The target was a WD40 repeat domain-containing protein from an unclassified Nostoc, possibly just one domain of it. The site consisted mainly of β-strands, with adjoining loops and a short helical stretch.

Target sequence: MWDSIESLAISPDGKILICGNYDGTIKLWSLEQGKLLHTWRDGSSSVLGLALSRDGKTLASSNEDSTIHIWQFK

The starting binder, a helical minibinder of 76 residues: SLKELEEEFKKLKKEIVKKIKESQKDYIKELEEIKKGKKDVEEIIKKRQKKMKKIIIIVKYAQDVLKLINEFKKSQ

Computed backbone of the complex, before any changes:
């Protein structure tokens, strides 16, 4: 679960840790509960950078293959 | 001992949040400039990855502490 972390972001309220992984997945972790909340596939290459907007609704990922992905949340 | 592990985890959470927020301030701005075509994606990724390595070590240590807490609770 945790052994492939390559990048990190944090939610505006400091409660959700967002982990970009070597295998191309992004995982959301609750710091309050100490639990994995959600996992999805960003792509096939390592997620080397993450940034979350101030309102917490837009996540940008940067990848080992030099692509950028934009994710929208509600 | 469980109490000590829980206090260590709480301390680690505060440190992790602080360090990530400091790192994110500059990265968000740089990503906005990439969207405008003003900066090189690869250069920014490399710079942020270097800063992030130290924070990731702390996160991995926090995961180990949480694992020990959970093992303590199971052995009760």
């Amino acid at each position: 679960m945790w052994d492939s972390i390559e990048s990190l972001a944090i939610s505006p309220d400091g409660k959700i840790l967002i982990c970009g992984n070597y295998d191309g997945t992004i995982k959301l972790w609750s710091l309050e509960q100490g639990k994995l909340l959600h996992t999805w596939r960003d792509g096939s290459s390592s997620v080397l950078g993450l940034a979350l907007s101030r309102d917490g609704k837009t996540l940008a990922s940067s990848n080992e293959d030099s692509t950028i992905h934009i994710w929208q949340f509600k | 001992s469980l109490k000590e592990l829980e206090e260590e985890f709480k301390k680690l959470k505060k440190e992790i949040v602080k360090k990530i927020k400091e790192s994110q301030k500059d990265y968000i701005k740089e990503l906005e400039e990439i969207k405008k075509g003003k900066k090189d994606v690869e250069e920014i990724i490399k710079k942020r990855q270097k800063k992030m390595k130290k924070i990731i070590i702390i996160v991995k240590y926090a995961q180990d502490v949480l694992k020990l807490i959970n093992e303590f609770k199971k052995s009760q």

All structures and binding outcomes described here were predicted by computer rather than measured. Each trial mutated the reference, meaning the best binder so far, and mutations were carried forward only where stated.

## Trial 1: Ser75Asn

Ser75 lay near the end of the binder's second helix and had no assignable contacts, since the starting design could not be placed reliably on the target. Asparagine left the prediction essentially unchanged. It found no lasting partner.

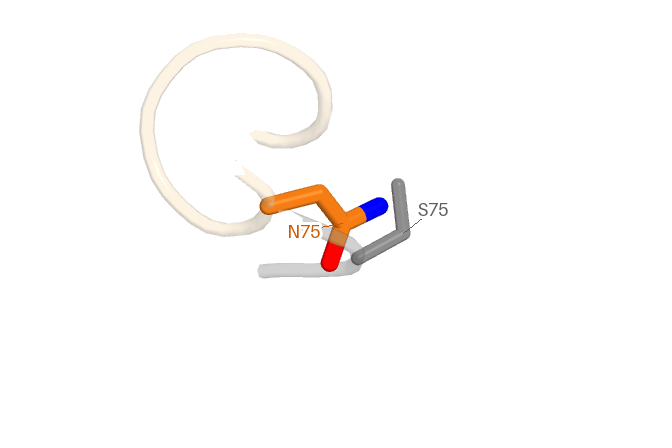
Ser75Asn, with the old side chain gray and the new one orange; target residues, blue in close-ups, are too distant to appear here. Dashes in these pictures mark polar contacts in a single prediction; a bond that most other predictions lack is treated as absent in the text.

## Trial 2: Ile45Asn

Ile45, also in the second helix, likewise lacked defined contacts. With asparagine there, the binder was predicted to bind far more tightly and became the reference. Asn45 rested against target Leu48. A polar side chain may have favored one docking arrangement, although that contact alone hardly explained so large a gain.

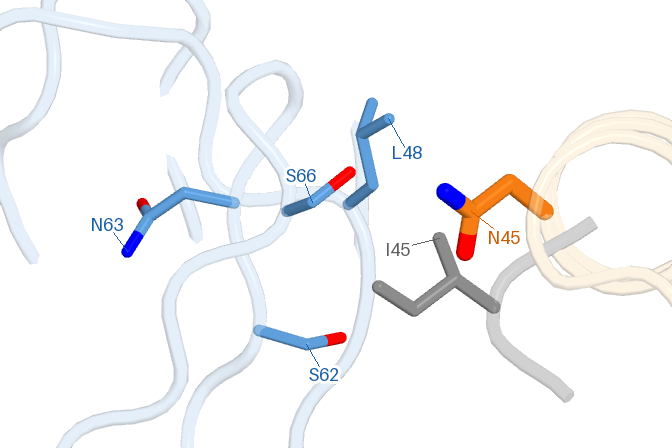
Ile45Asn with target Leu48, Ser62, Asn63 and Ser66.

## Trial 3: Lys13Asn

Lys13, in the first helix, lay against target Leu31 and formed a salt bridge with target Glu32. The mutant came out far behind in the prediction. Asparagine kept the leucine contact but lost the bridge, suggesting that lysine's reach and positive charge mattered beside this loop.

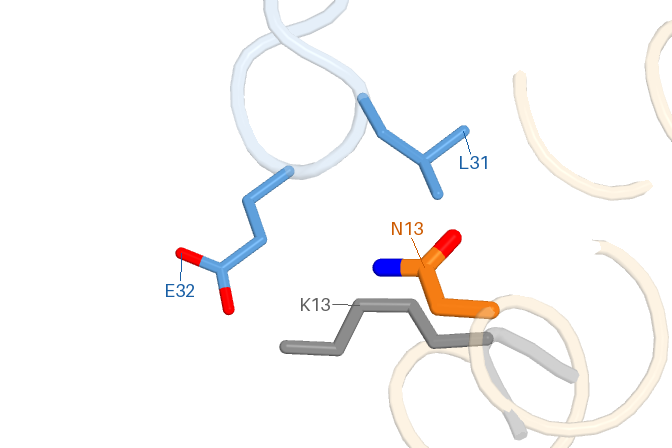
Lys13Asn with target Leu31 and Glu32.

## Trial 4: Leu66Tyr

Leu66, late in the second helix, touched target Gln33. Predicted binding was much weaker with tyrosine. The new side chain met target Gly34 and hydrogen-bonded to the Gln33 backbone, but binder Gln63 lost its hydrogen bonds to target Trp29 and Leu31. Accommodating the ring probably disturbed a more valuable neighbor.

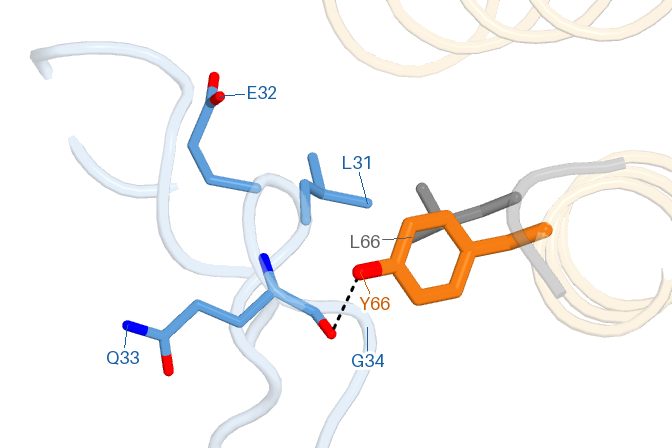
Leu66Tyr with target Leu31 through Gly34.

## Trial 5: Ile28Phe + Ile56Leu

Ile28, in the first helix, contacted target Ala51, while Ile56, in the second, contacted target Ile5, Glu6 and Leu8. The pair came out ahead in the prediction and was carried forward. Phe28 spread across target Ala51, Leu52 and Ser53, and Leu56 retained target Ile5 and Leu8. Binder Gln24 also gained packing and a hydrogen bond to the backbone of target Leu52. Broader coverage of that strand plausibly helped, but neither mutation could be credited alone.

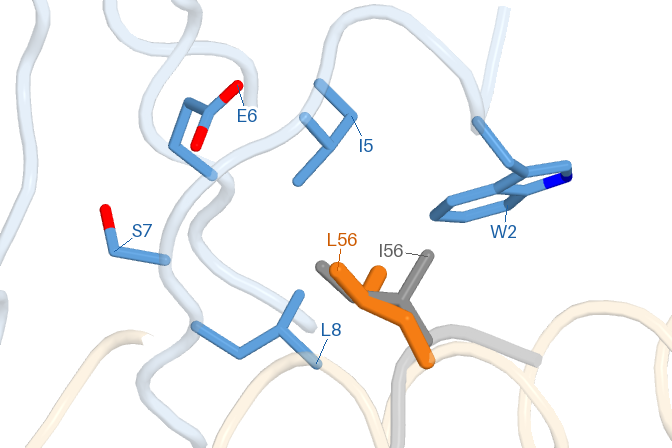
Ile56Leu with target Trp2 and Ile5 through Leu8.

## Trial 6: Tyr27Lys + Leu56Ile

Tyr27, in the first helix, covered target Gly49, Leu50, Ala51, Ala60 and Ser62, hydrogen-bonding to the serine. Leu56 touched target Ile5 and Leu8. This variant was predicted to bind far more weakly. Lys27 bonded to the backbone of target Leu50 but covered only that residue and Ala51, while Ile56 regained target Glu6. The binder's Lys13 salt bridge disappeared. Removing the ring from a largely nonpolar patch was a likely cost, though the reversion may have contributed.

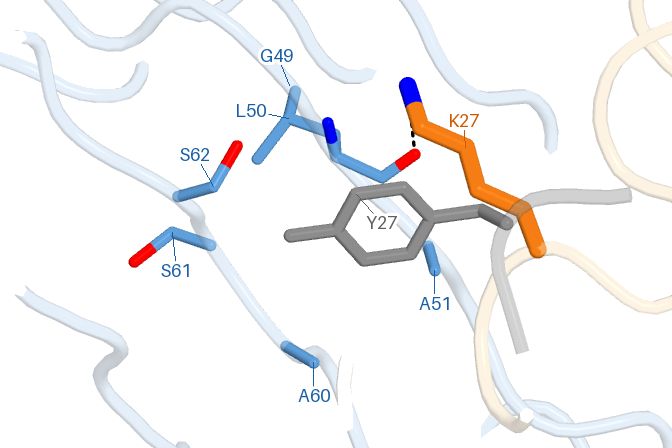
Tyr27Lys with target Gly49 through Ala51 and Ala60 through Ser62.

## Trial 7: Leu56Phe + Lys60His

Leu56 sat on target Ile5 and Leu8; one helical turn away, Lys60 touched target Trp2 and paired with Asp3. The double mutant fell far behind in the prediction. Phe56 added target Glu6, and His60 kept the tryptophan contact, but the salt bridges from binder positions 60 and 13 were gone. Extra bulk and lost charge could both have played a part.

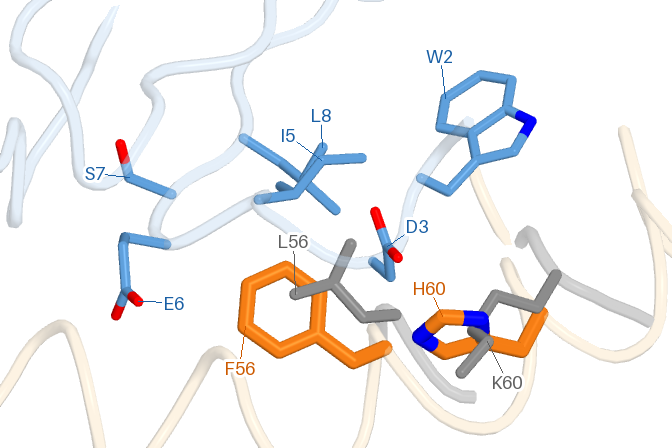
Leu56Phe + Lys60His with target Trp2, Asp3 and Ile5 through Leu8.

## Trial 8: Val41Tyr + Leu66Phe

Val41, early in the second helix, contacted target Ser66 and Ile68, and Leu66 contacted target Gln33. Much weaker binding was predicted. Tyr41 hydrogen-bonded to the target backbone at Asn63 and Thr67, and Phe66 added target Gly34, yet binder Lys21 and Gln24 lost packing. The larger rings may together have shifted the first helix out of its seat.

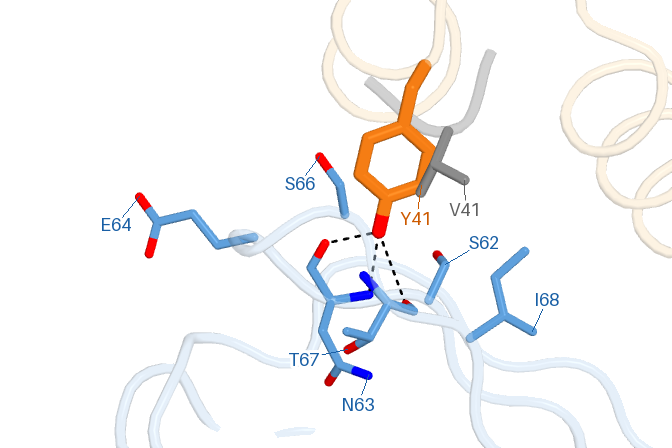
Val41Tyr with target Ser62 through Glu64 and Ser66 through Ile68.

## Trial 9: Leu56Phe

Leu56, the partner of target Ile5 and Leu8, was now mutated alone. The variant came out behind in the prediction. Phenylalanine additionally reached target Glu6 and Ser7, but binder Ile55 left target Leu8 and binder Lys60 lost its bridge to target Asp3. The ring appeared too bulky to fit without moving its neighbors.

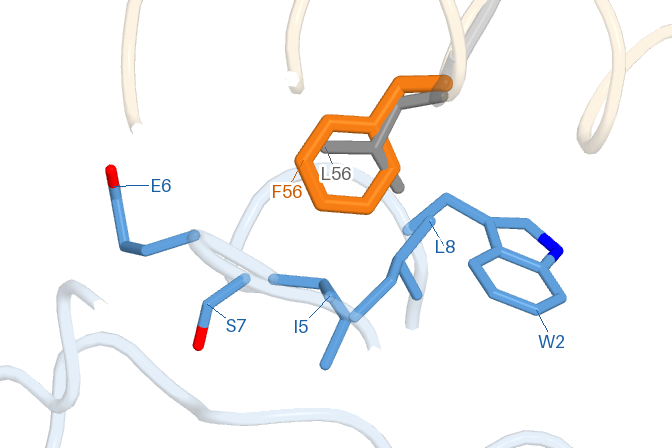
Leu56Phe with target Trp2 and Ile5 through Leu8.

## Trial 10: Glu42Tyr + Arg48Leu

In the second helix, Glu42 grazed target Ser66, and Arg48 brushed target Leu48 and Leu50. The mutant was predicted to bind more weakly. Tyr42 had no consistent partner, the new leucine made only glancing contact, and binder Gln24 lost its packing against target Leu52. Charged residues had seemingly been exchanged for hydrophobic surface with little to bury it, though these faint contacts left the cause uncertain.

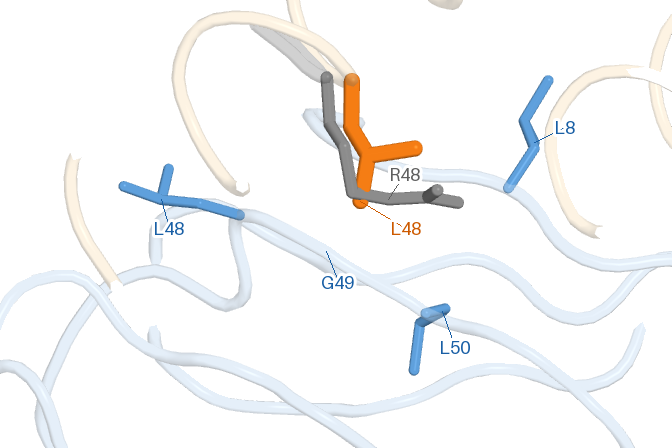
Arg48Leu with target Leu8, Leu48, Gly49 and Leu50.

## Trial 11: Leu66Glu

Leu66, against target Gln33, was given an acidic replacement. The prediction put this variant far behind, and the binder no longer had a dependable placement. Repulsion from nearby target Glu32 was conceivable, but neutral tyrosine had also fared badly, suggesting a broader preference for leucine's size and nonpolar character.

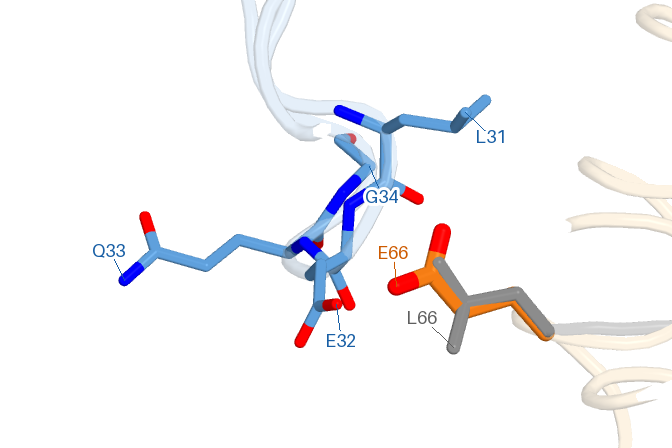
Leu66Glu, superimposed on the reference's pose, with target Leu31 through Gly34.

## Trial 12: Gln63Trp

Gln63, in the second helix, lay against target Trp2 and Trp29, hydrogen-bonding to Trp29 and the target's Leu31 backbone. Tryptophan came out about level in the prediction. It kept the backbone bond and extended its packing to target Met1, Leu17, Leu31 and Gly34. Loss of the Trp29 hydrogen bond and the binder's Lys60 salt bridge may have offset that wider coverage.

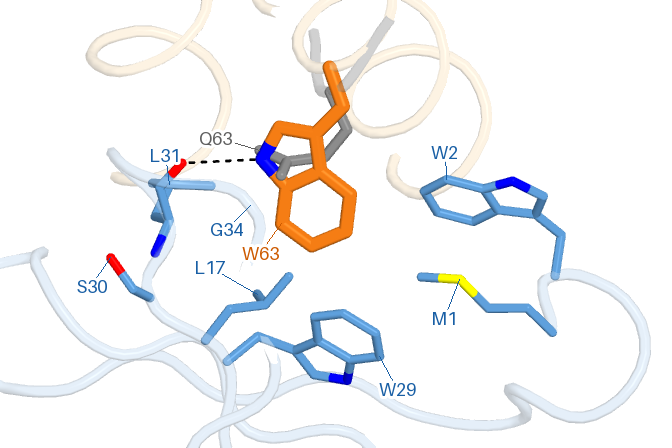
Gln63Trp with target Met1, Trp2, Leu17, Trp29, Leu31 and Gly34.

## Trial 13: Lys21Leu

Lys21, in the first helix, touched target Ile10 and Pro12 and hydrogen-bonded to the proline's backbone. Predicted binding hardly moved. Leucine retained only the Ile10 contact, implying that the interactions with the proline contributed little overall.

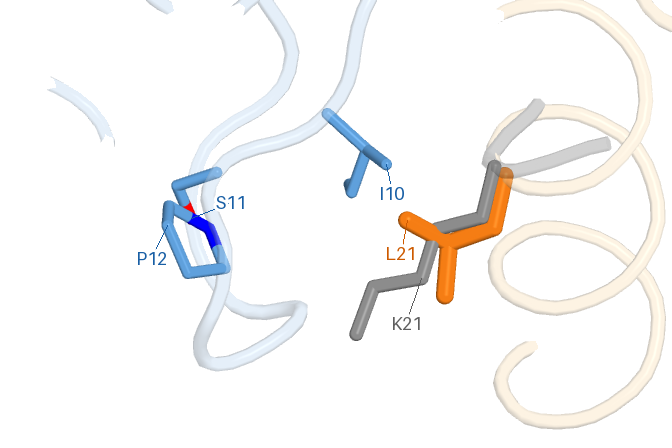
Lys21Leu with target Ile10, Ser11 and Pro12.

## Trial 14: Lys25Glu

Lys25, in the first helix, placed its positive charge near that of target Arg54. Reversing the charge made no appreciable difference to the prediction. Glutamate formed no persistent contact, perhaps because this position was exposed to water, which screens attraction and repulsion alike.

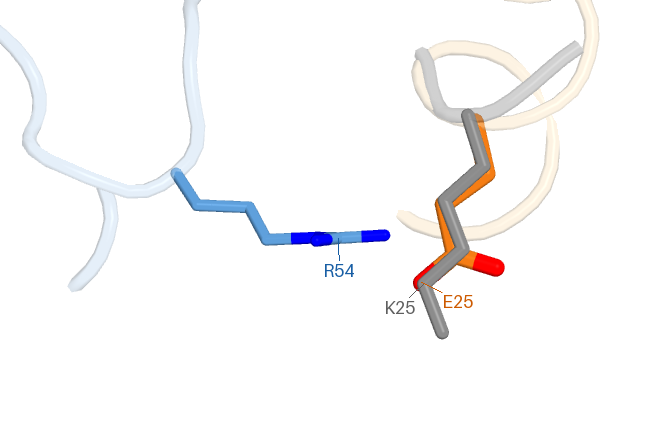
Lys25Glu with target Arg54.

## Trial 15: Asn45Gln + Leu66Asn

In the current reference, Asn45 touched target Leu48 and Ser62, with hydrogen bonds to Ser62 and the Asn63 backbone. Leu66 still met target Gln33. The pair was predicted to bind far more weakly, and no reliable docking arrangement emerged. Glutamine's extra methylene could have misaligned the hydrogen bonds, but other replacements of Leu66 had been very costly by themselves, so the blame could not be divided.

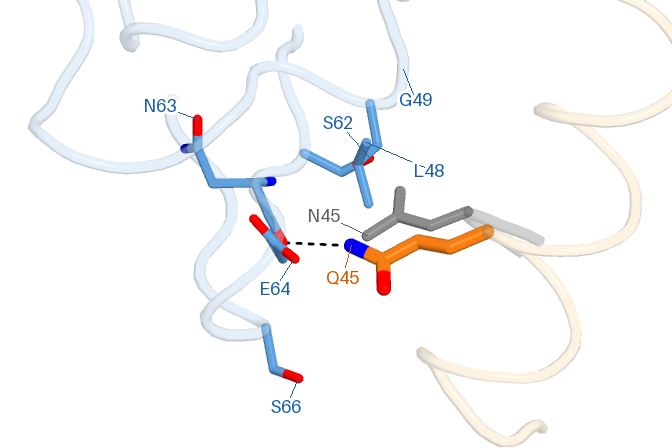
Asn45Gln with target Leu48, Gly49, Ser62 through Glu64 and Ser66.

## Trial 16: Tyr27Phe

Tyr27 lay across target Gly49 through Ala51, Ala60 and Ser62, hydrogen-bonding to the serine's side chain and backbone. Without its hydroxyl, the binder came out ahead in the prediction and became the reference. Phe27 gave up those bonds, kept the ring's packing and added target Ser61. A buried hydroxyl must shed water, and its hydrogen bonds here may not have repaid that cost.

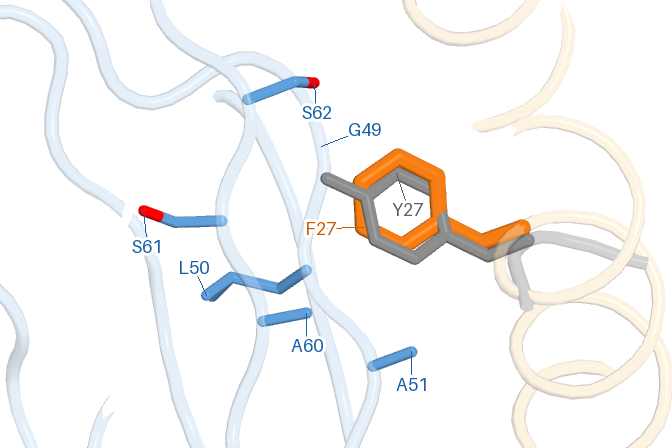
Tyr27Phe with target Gly49 through Ala51 and Ala60 through Ser62.

## Trial 17: Val59Ala

Val59, in the second helix, rested on target Trp2. Alanine weakened predicted binding greatly. It still touched the tryptophan, as binder Leu56 now did, but binder Lys13 lost target Leu31 and Glu32, and binder Val17 lost target Gly14. Valine's bulk may have acted as a spacer that kept both helices seated.

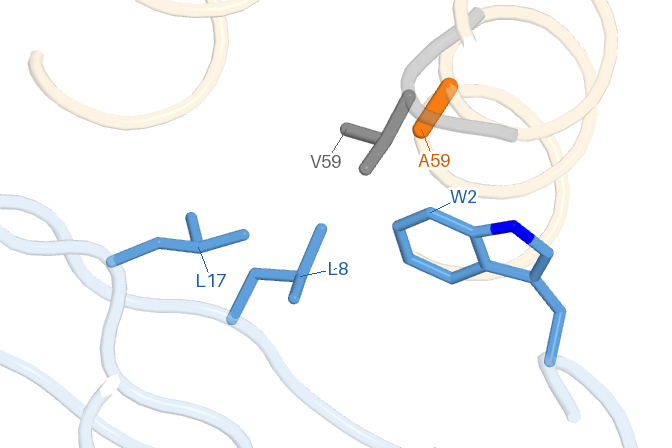
Val59Ala with target Trp2, Leu8 and Leu17.

## Trial 18: Lys60Trp

Lys60 contacted target Trp2 and formed a salt bridge with target Asp3. The mutant and the reference were predicted to bind about equally. Tryptophan lay against both residues, so either packing compensated for the bridge or the bridge had been worth little.

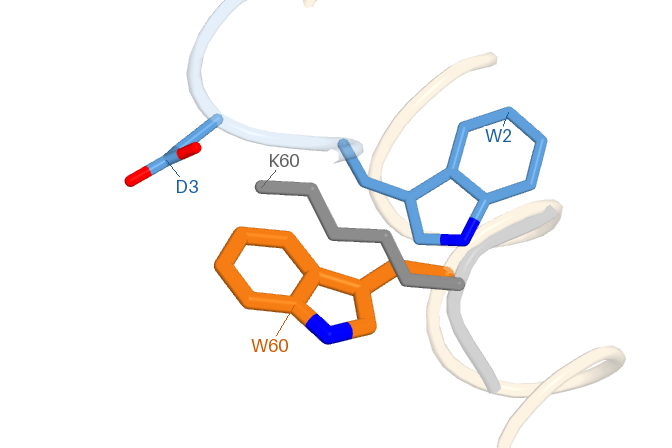
Lys60Trp with target Trp2 and Asp3.

## Trial 19: Met52Leu + Leu66Phe

Met52, midway along the second helix, touched target Ser7 and Leu8, while Leu66 touched target Gln33. The combination finished far behind in the prediction. The new leucine added target Glu6, but Phe66 held no stable contact, binder Lys13 lost its partners, and binder Leu56 left target Ile5. This fitted the sensitivity of position 66, leaving the separate effect of Met52Leu unknown.

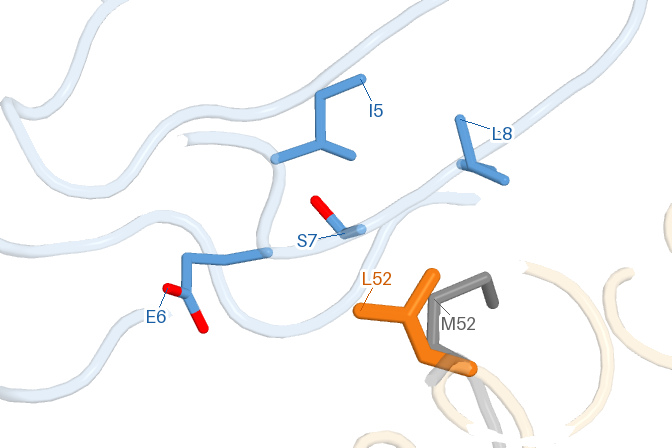
Met52Leu with target Ile5 through Leu8.

## The resulting binder

The best design carried Tyr27Phe + Ile28Phe + Ile45Asn + Ile56Leu. It had a confidently modelled interface and was predicted to bind far more tightly than the start.

Its sequence: SLKELEEEFKKLKKEIVKKIKESQKDFFKELEEIKKGKKDVEEINKKRQKKMKKILIIVKYAQDVLKLINEFKKSQ

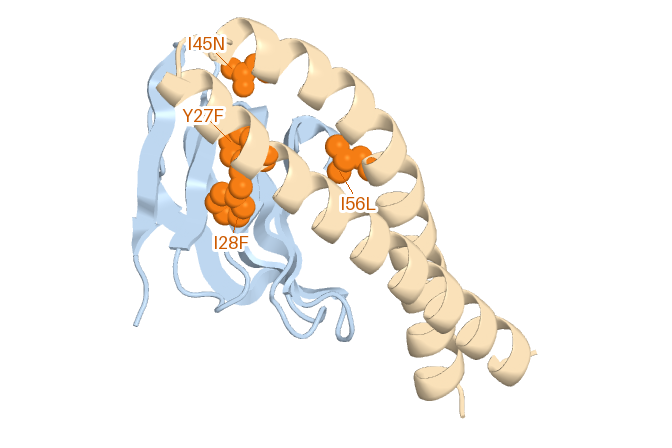
The whole complex, with the target pale blue, the binder pale orange and side chains that differ from the start as orange spheres.

The predictions favored asparagine at binder position 45, where its short amide could hydrogen-bond to target Ser62 and Asn63, and aromatic rings over the strands around target Ala51. Phenylalanine was preferred to tyrosine at 27, while Phe28 was supported only jointly with Leu56. Elsewhere, the favored binder had a long, positive side chain at 13, facing target Glu32, and medium-sized aliphatic residues along the second helix: Leu56 on target Ile5 and Leu8, Val59 on target Trp2, and Leu66 on target Gln33. Binder positions 21, 25, 60, 63 and 75 each tolerated the replacement tried there alone, without gain.

The predictions argued against losing the lysine at 13, putting phenylalanine at 56, shrinking 59, or replacing Leu66, which accompanied a large loss in every variant tried. Added local contact was often offset by losses elsewhere, so the favored side chains appeared to be those that fitted their own patch while leaving both helices in place.